# Recognizing a mixed hydrophobic and acidic surface on MutS

A binder that covers hydrocarbon ringed by carboxylates must fit the nonpolar surface closely without stranding charged groups away from water. This was the problem posed by a site on the bacterial DNA mismatch repair protein MutS.

Target sequence: MKNEPLQIPIEDELDLHTYKPAEVRELLSEYLNACRERKFSSVRIIHGKGAGTLKRKVHSVLAKLKKIKSFHSAGRQEGGWGAIIVYLEK

Starting 64-residue minibinder: SIEFIFRFDFDPENMSLEEAREAFVVLIQIYSKYEKKGLLSKEDRARILSAIKELRAELRKKKQ

Predicted starting complex, target first:
Amino acid sequence: MKNEPLQIPIEDELDLHTYKPAEVRELLSEYLNACRERKFSSVRIIHGKGAGTLKRKVHSVLAKLKKIKSFHSAGRQEGGWGAIIVYLEK
Amino acid sequence: SIEFIFRFDFDPENMSLEEAREAFVVLIQIYSKYEKKGLLSKEDRARILSAIKELRAELRKKKQ
Repeated sequence: MKNEPLQIPIEDELDLHTYKPAEVRELLSEYLNACRERKFSSVRIIHGKGAGTLKRKVHSVLAKLKKIKSFHSAGRQEGGWGAIIVYLEK
Repeated sequence: SIEFIFRFDFDPENMSLEEAREAFVVLIQIYSKYEKKGLLSKEDRARILSAIKELRAELRKKKQ
């Protein structure tokens, strides 16, 4: 395959565990805008488990972002382990 | 694996806002996936994180 880095599509899942809480607002904002443009109705944000610092930051950011219909912690059938399901407007 | 970064003509200042956003999101996804799987060498990790940092800075400028 030739060198075509933009062949990888934007997916409806983002794992944030490799990123610091301070980076979350910007990462989520850009990711969700891109997903909205791709017409995703929902996405799964993986924050991991542990002390919950990243989870709390993700919740705080999602509560403040525009054009979010709703969000909730993932149930067992939704991946469960340290993820939040986000439903996007328009 | 991340060779697409090496051949990419990476010029954030000349990207549109939408182009920079897409590149940023693709790179943060790739970084998470590859780092999780242990597929990044030290050199590749440094290069992709540097590209992400540059795009982040450019997005901030474009949105002012």

The binder's second helix lay across target Ile10, Leu14, Tyr19 and Leu27, while its third faced target Glu26 and Glu30. Nothing was assayed: all structures and binding effects here were model predictions.

Each design was made from the reference, the best design so far, and compared with it. Replacements, always in the binder, were carried forward only if the design improved on the reference.

## E18D, V25I and R56Y

Together, E18D, V25I and R56Y were predicted to be strongly deleterious. Binder Val25 had nestled among target Ile10, Glu30, Tyr31 and Ala34, where an extra carbon may have caused crowding. The variant could not be placed reliably, leaving the cause uncertain.

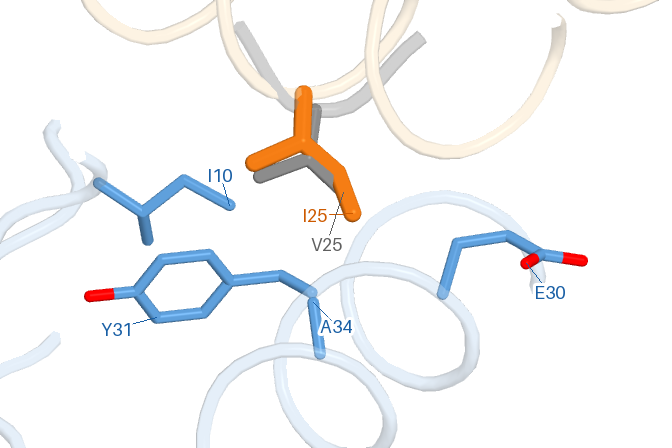
V25I beside target Ile10, Glu30, Tyr31 and Ala34, with the old side chain gray, the new one orange and target residues blue. Each close-up shows one of several predicted models, with close polar atoms joined by dashes; the text goes by what most predictions agree on, which may be fewer bonds.

## V26P and I28E

With V26P and I28E, predicted affinity was far lower, and no dependable binding geometry emerged. Proline could have disrupted the second helix, while glutamate put a charge where binder Ile28 had met target Leu14, Tyr19 and Leu27.

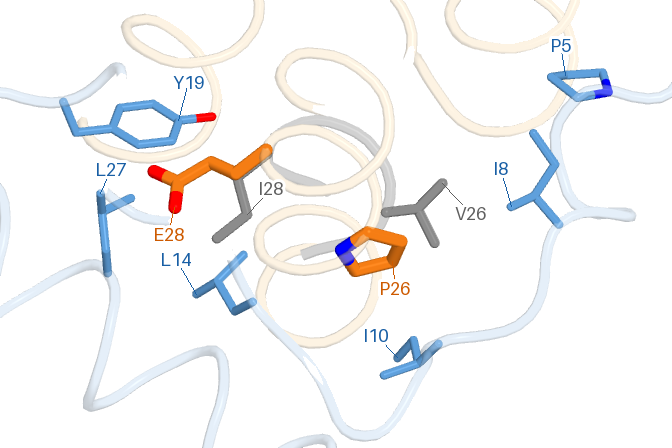
I28E and V26P, overlaid on the reference pose, near target Ile8, Leu14, Tyr19 and Leu27.

## K33I and I52L

K33I with I52L was predicted to be highly deleterious. Binder Lys33 had formed a salt bridge with target Glu11, whereas isoleucine found no lasting partner. Either side chain at binder position 52 only grazed target Tyr19, making the lost ion pair the likelier explanation.

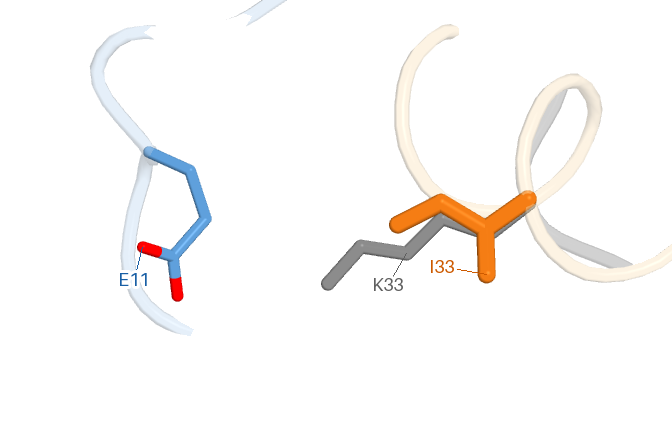
K33I beside target Glu11.

## R7D, E22D and R56M

This combination was predicted to be neutral. Binder Asp22 kept the salt bridge to target Arg38 but approached the like-charged Glu37. Binder Met56 still rested against target Glu26, suggesting that arginine's ion pairs with Glu23 and Glu26 were dispensable. Binder position 7 stayed outside the interface.

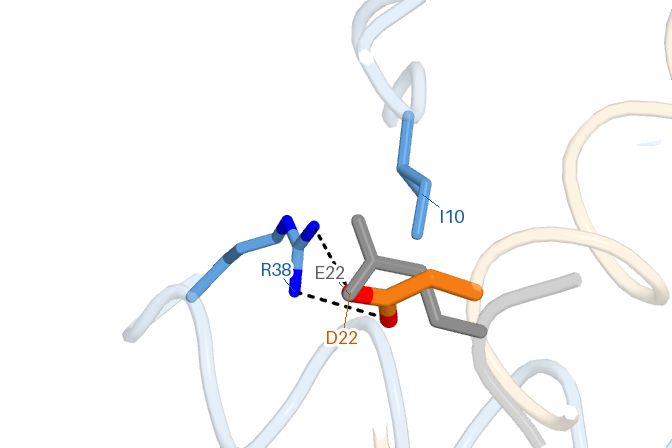
E22D with target Ile10 and Arg38.

## V25Y and I52M

Predicted affinity was much lower with V25Y and I52M, and the binder's placement became uncertain. Like isoleucine earlier, tyrosine may have overfilled the space that binder Val25 occupied between target Ile10 and Ala34.

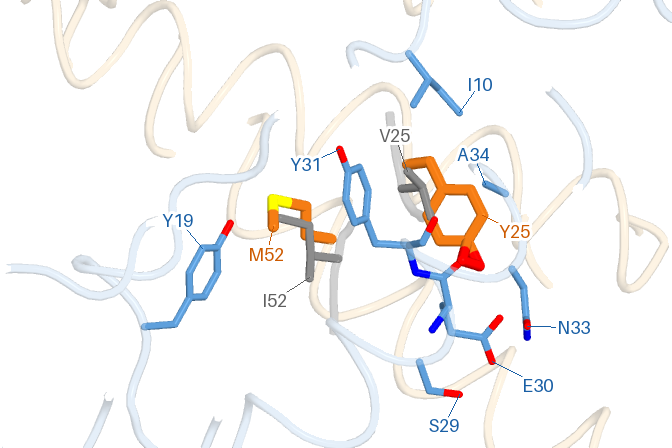
V25Y and I52M with target Ile10, Tyr19, Tyr31 and Ala34.

## R7L, R21T and L27M

These replacements were predicted to be severely deleterious. Binder Arg21 had paired with target Glu30 and lain against Asn33; the short, uncharged threonine retained only packing with Glu30, plausibly accounting for the loss. Binder positions 7 and 27 had offered little or no contact.

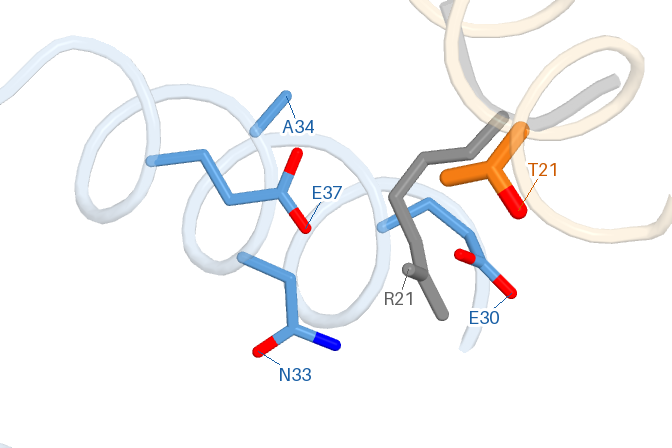
R21T near target Glu30, Asn33, Ala34 and Glu37.

## F24V and L59I

F24V and L59I gave far lower predicted affinity, without a trustworthy model of the complex. Binder Phe24 had covered target Leu27 and Glu30, and binder Leu59 had also met Glu30. Valine probably covered too little, although both β-branched replacements could also have weakened their helices.

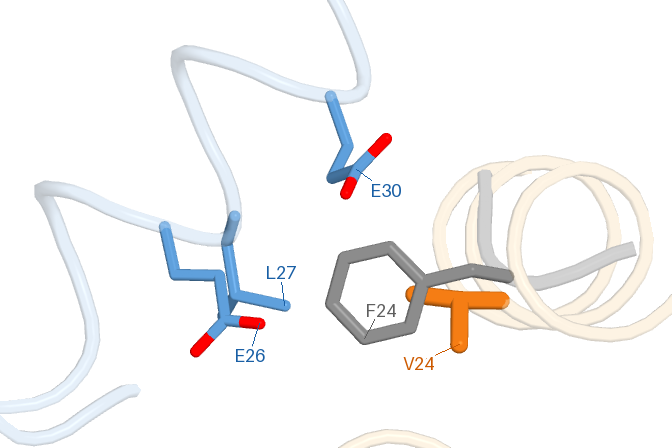
F24V facing target Glu26, Leu27 and Glu30.

## F8M, E22D and E35K

Predicted affinity was essentially unchanged by this set. Binder Met8 preserved contact with target Pro5, and binder Asp22 again paired with target Arg38. Binder Lys35 merely brushed target Thr18, against which glutamate had rested. Neighboring contacts shifted with no evident net cost.

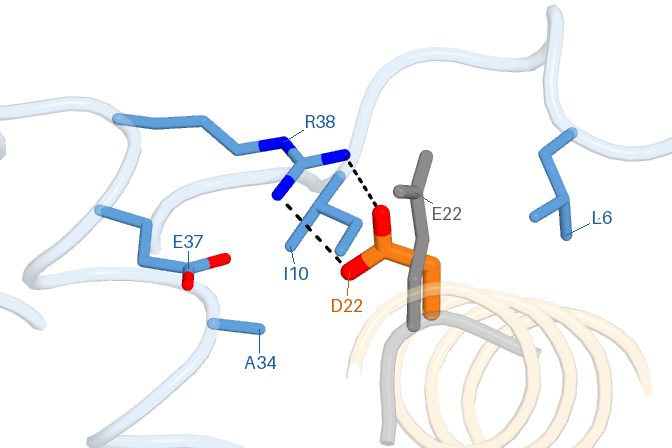
E22D near target Ala34, Glu37 and Arg38.

## F24D, Q29Y and E35D

The three were predicted to be strongly deleterious, and no reliable pose resulted. Aspartate put a carboxylate where binder Phe24 had faced target Leu27 and Glu30, inviting desolvation costs and repulsion. Tyrosine also replaced binder Gln29, which had hydrogen-bonded to the backbone of target Glu11.

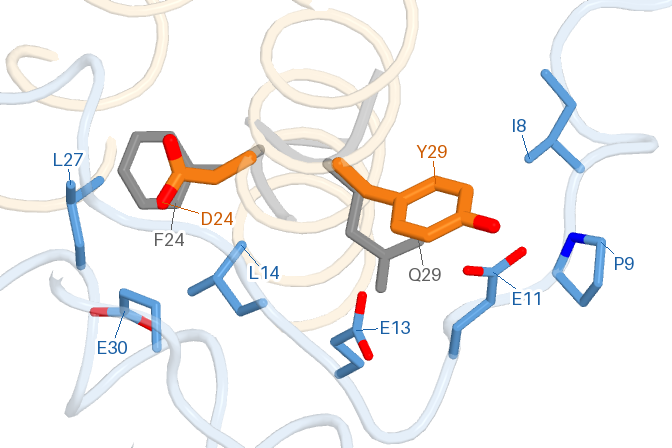
Q29Y and F24D, superimposed on the reference pose, near target Pro9, Glu11, Leu27 and Glu30.

## R7L, I28L and Q29T

Here predicted affinity was much lower. Binder Leu28 still met target Tyr19 and Leu27 but lost the Leu14 contact and the backbone hydrogen bond to Tyr19. Binder Thr29, apparently too short, lost glutamine's bond to target Glu11. Either change could have loosened the interface's center.

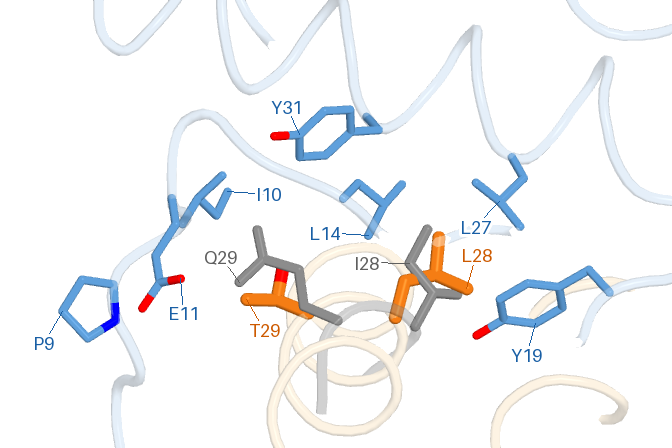
Q29T and I28L among target Ile10, Glu11, Leu14, Tyr19 and Leu27.

## I5M, E22R and V26N

This design was predicted to be neutral. Binder Arg22 gave up the salt bridge with target Arg38, while binder Asn26 hydrogen-bonded to the backbone of target Leu6 and Ile8, and binder Met5 settled against target Pro5. Some hydrophobic contacts elsewhere disappeared, so gains and losses may have canceled.

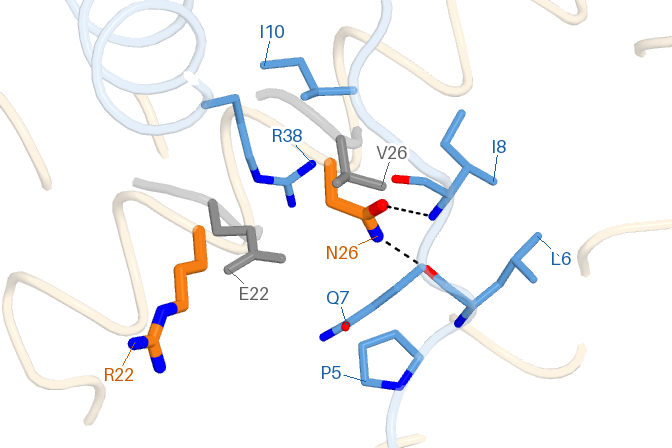
V26N and E22R with target Leu6, Gln7, Ile8 and Arg38.

## F24Y, I52M and R56M

F24Y, I52M and R56M were predicted to be beneficial, and the design became the reference. Binder Tyr24 preserved aromatic cover of target Leu27 and Glu30, binder Met52 skimmed target Tyr19, and binder Met56 lay against target Glu26 without arginine's salt bridges. These contacts did not explain the gain, and no replacement could be credited alone.

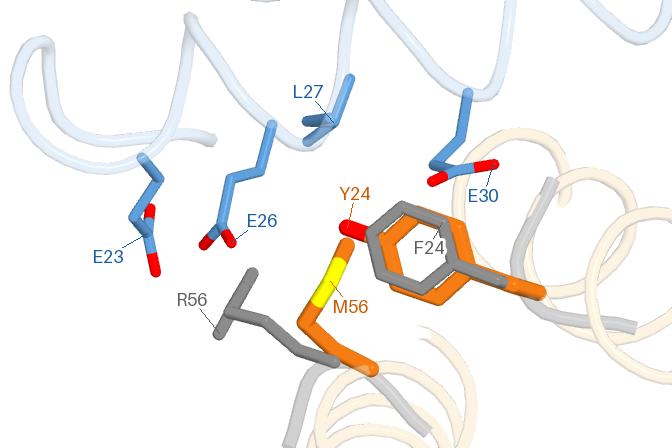
R56M and F24Y near target Glu23, Glu26, Leu27 and Glu30.

## Y24W, E35D and R60E

Against the new reference, these replacements were predicted to be highly deleterious, leaving no credible placement. Tryptophan may have been too bulky for the space binder Tyr24 filled at target Leu27. Reversing the charge of binder Arg60 could also have turned its attraction to target Glu26 into repulsion.

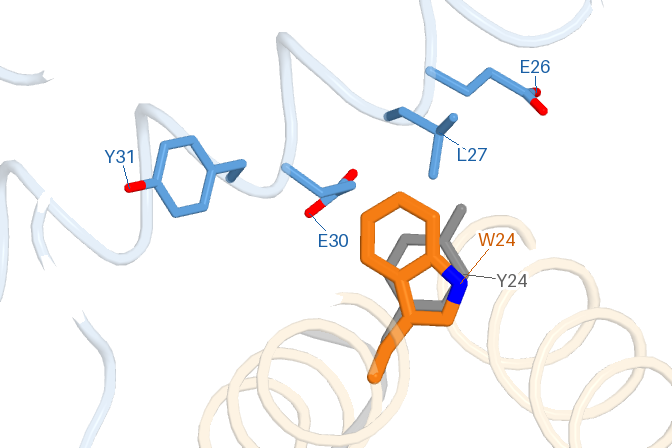
Y24W beside target Glu26, Leu27, Glu30 and Tyr31.

## E19F and Q29L

With E19F and Q29L, predicted affinity was lower. Binder Phe19 gained contact with target Asn3, and binder Leu29 met target Ile10 and Leu14. However, glutamine's hydrogen bonds to the backbone of target Pro9 and Glu11 vanished, and the added packing apparently failed to compensate.

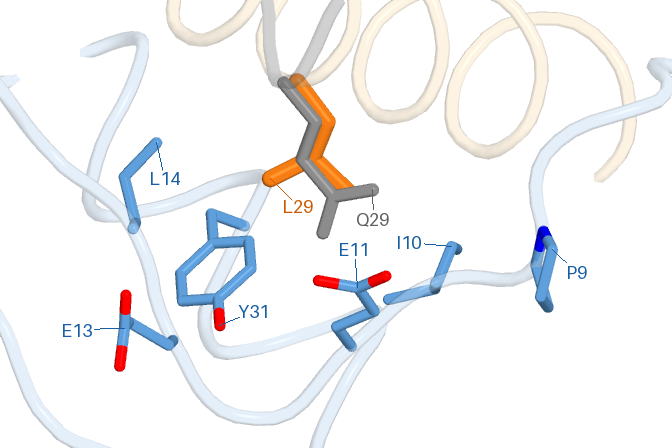
Q29L near target Pro9, Ile10, Glu11 and Leu14.

## F4T, E22Y and Y24H

This trio was predicted to be severely deleterious, and its bound geometry was uncertain. Binder Phe4 had touched target Ile8, and binder Glu22 had paired with target Arg38. Because both contacts had been lost earlier in a neutral design, suspicion fell on the smaller, more polar histidine at binder position 24.

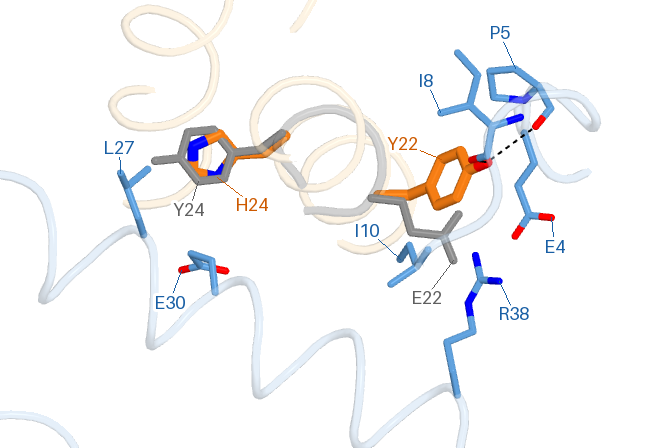
E22Y and Y24H with target Ile8, Leu27, Glu30 and Arg38.

## E18K and V26I

Predicted affinity was higher with E18K and V26I, and both entered the reference. Binder Glu18 had lacked a stable partner, whereas lysine formed a salt bridge with target Glu37. Binder Ile26 contacted target Leu6, where valine had met Ile8. Charge complementarity and repacking may both have contributed.

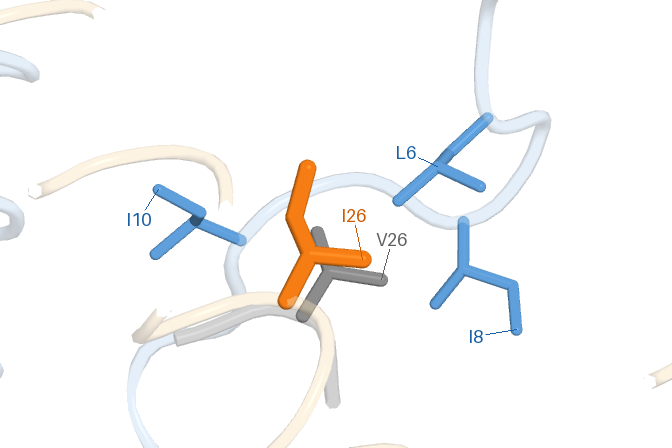
V26I near target Leu6, Ile8 and Ile10.

## F4P and I5L

F4P and I5L were predicted to be neutral and were not retained. Binder Pro4 lost phenylalanine's glancing contact with target Leu6, and binder Leu5 touched that residue more lightly than isoleucine had. This edge of the interface appeared to contribute little.

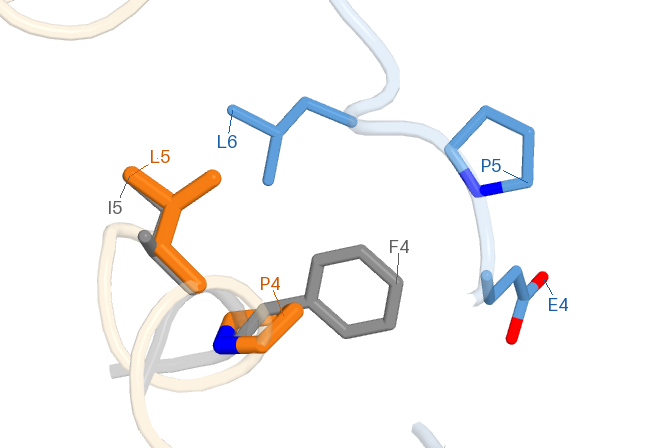
F4P and I5L near target Glu4, Pro5 and Leu6.

## The resulting design

The best design carried E18K, F24Y, V26I, I52M and R56M. Its interface was modeled with confidence, and its predicted affinity was far higher than that of the starting binder.

Final sequence: SIEFIFRFDFDPENMSLKEAREAYVILIQIYSKYEKKGLLSKEDRARILSAMKELMAELRKKKQ

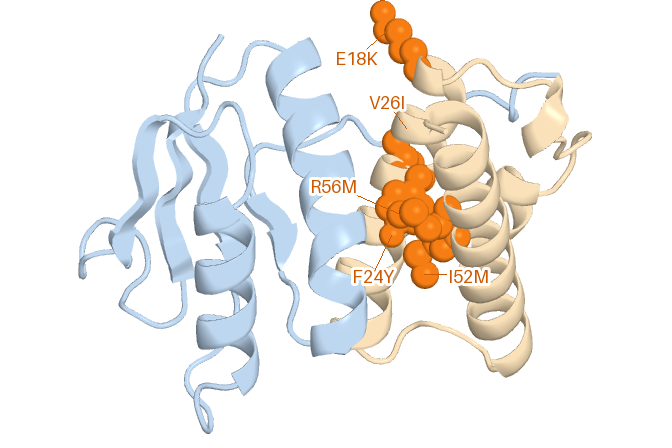
The final complex, with the target pale blue, the binder pale orange and side chains differing from the start as orange spheres.

## What the site asked of a binder

Because replacements came in groups, individual preferences remained inferences. The predictions favored a closely fitted core on the binder's second helix: phenylalanine or tyrosine at 24 over target Leu27, a compact valine at 25 against target Ile10 and Ala34, and isoleucine at 28 among target Leu14, Tyr19 and Leu27. Binder Gln29 supplied hydrogen bonds to the target backbone.

Around this core, the predictions favored positive charge, with binder Lys18, Arg21, Lys33 and Arg60 meeting target Glu37, Glu30, Glu11 and Glu26, respectively. Binder Lys36 and Lys63 paired with target Asp15 and Glu30 but were never varied. Methionine served at binder positions 52 and 56 and isoleucine at 26, while positions 4, 5 and 22 accepted some variation.

The changes to avoid, by these predictions, were acids or misfitting side chains in the core, proline within the second helix, loss of the amide at binder position 29, and removal of the positive charge at 21, 33 or 60.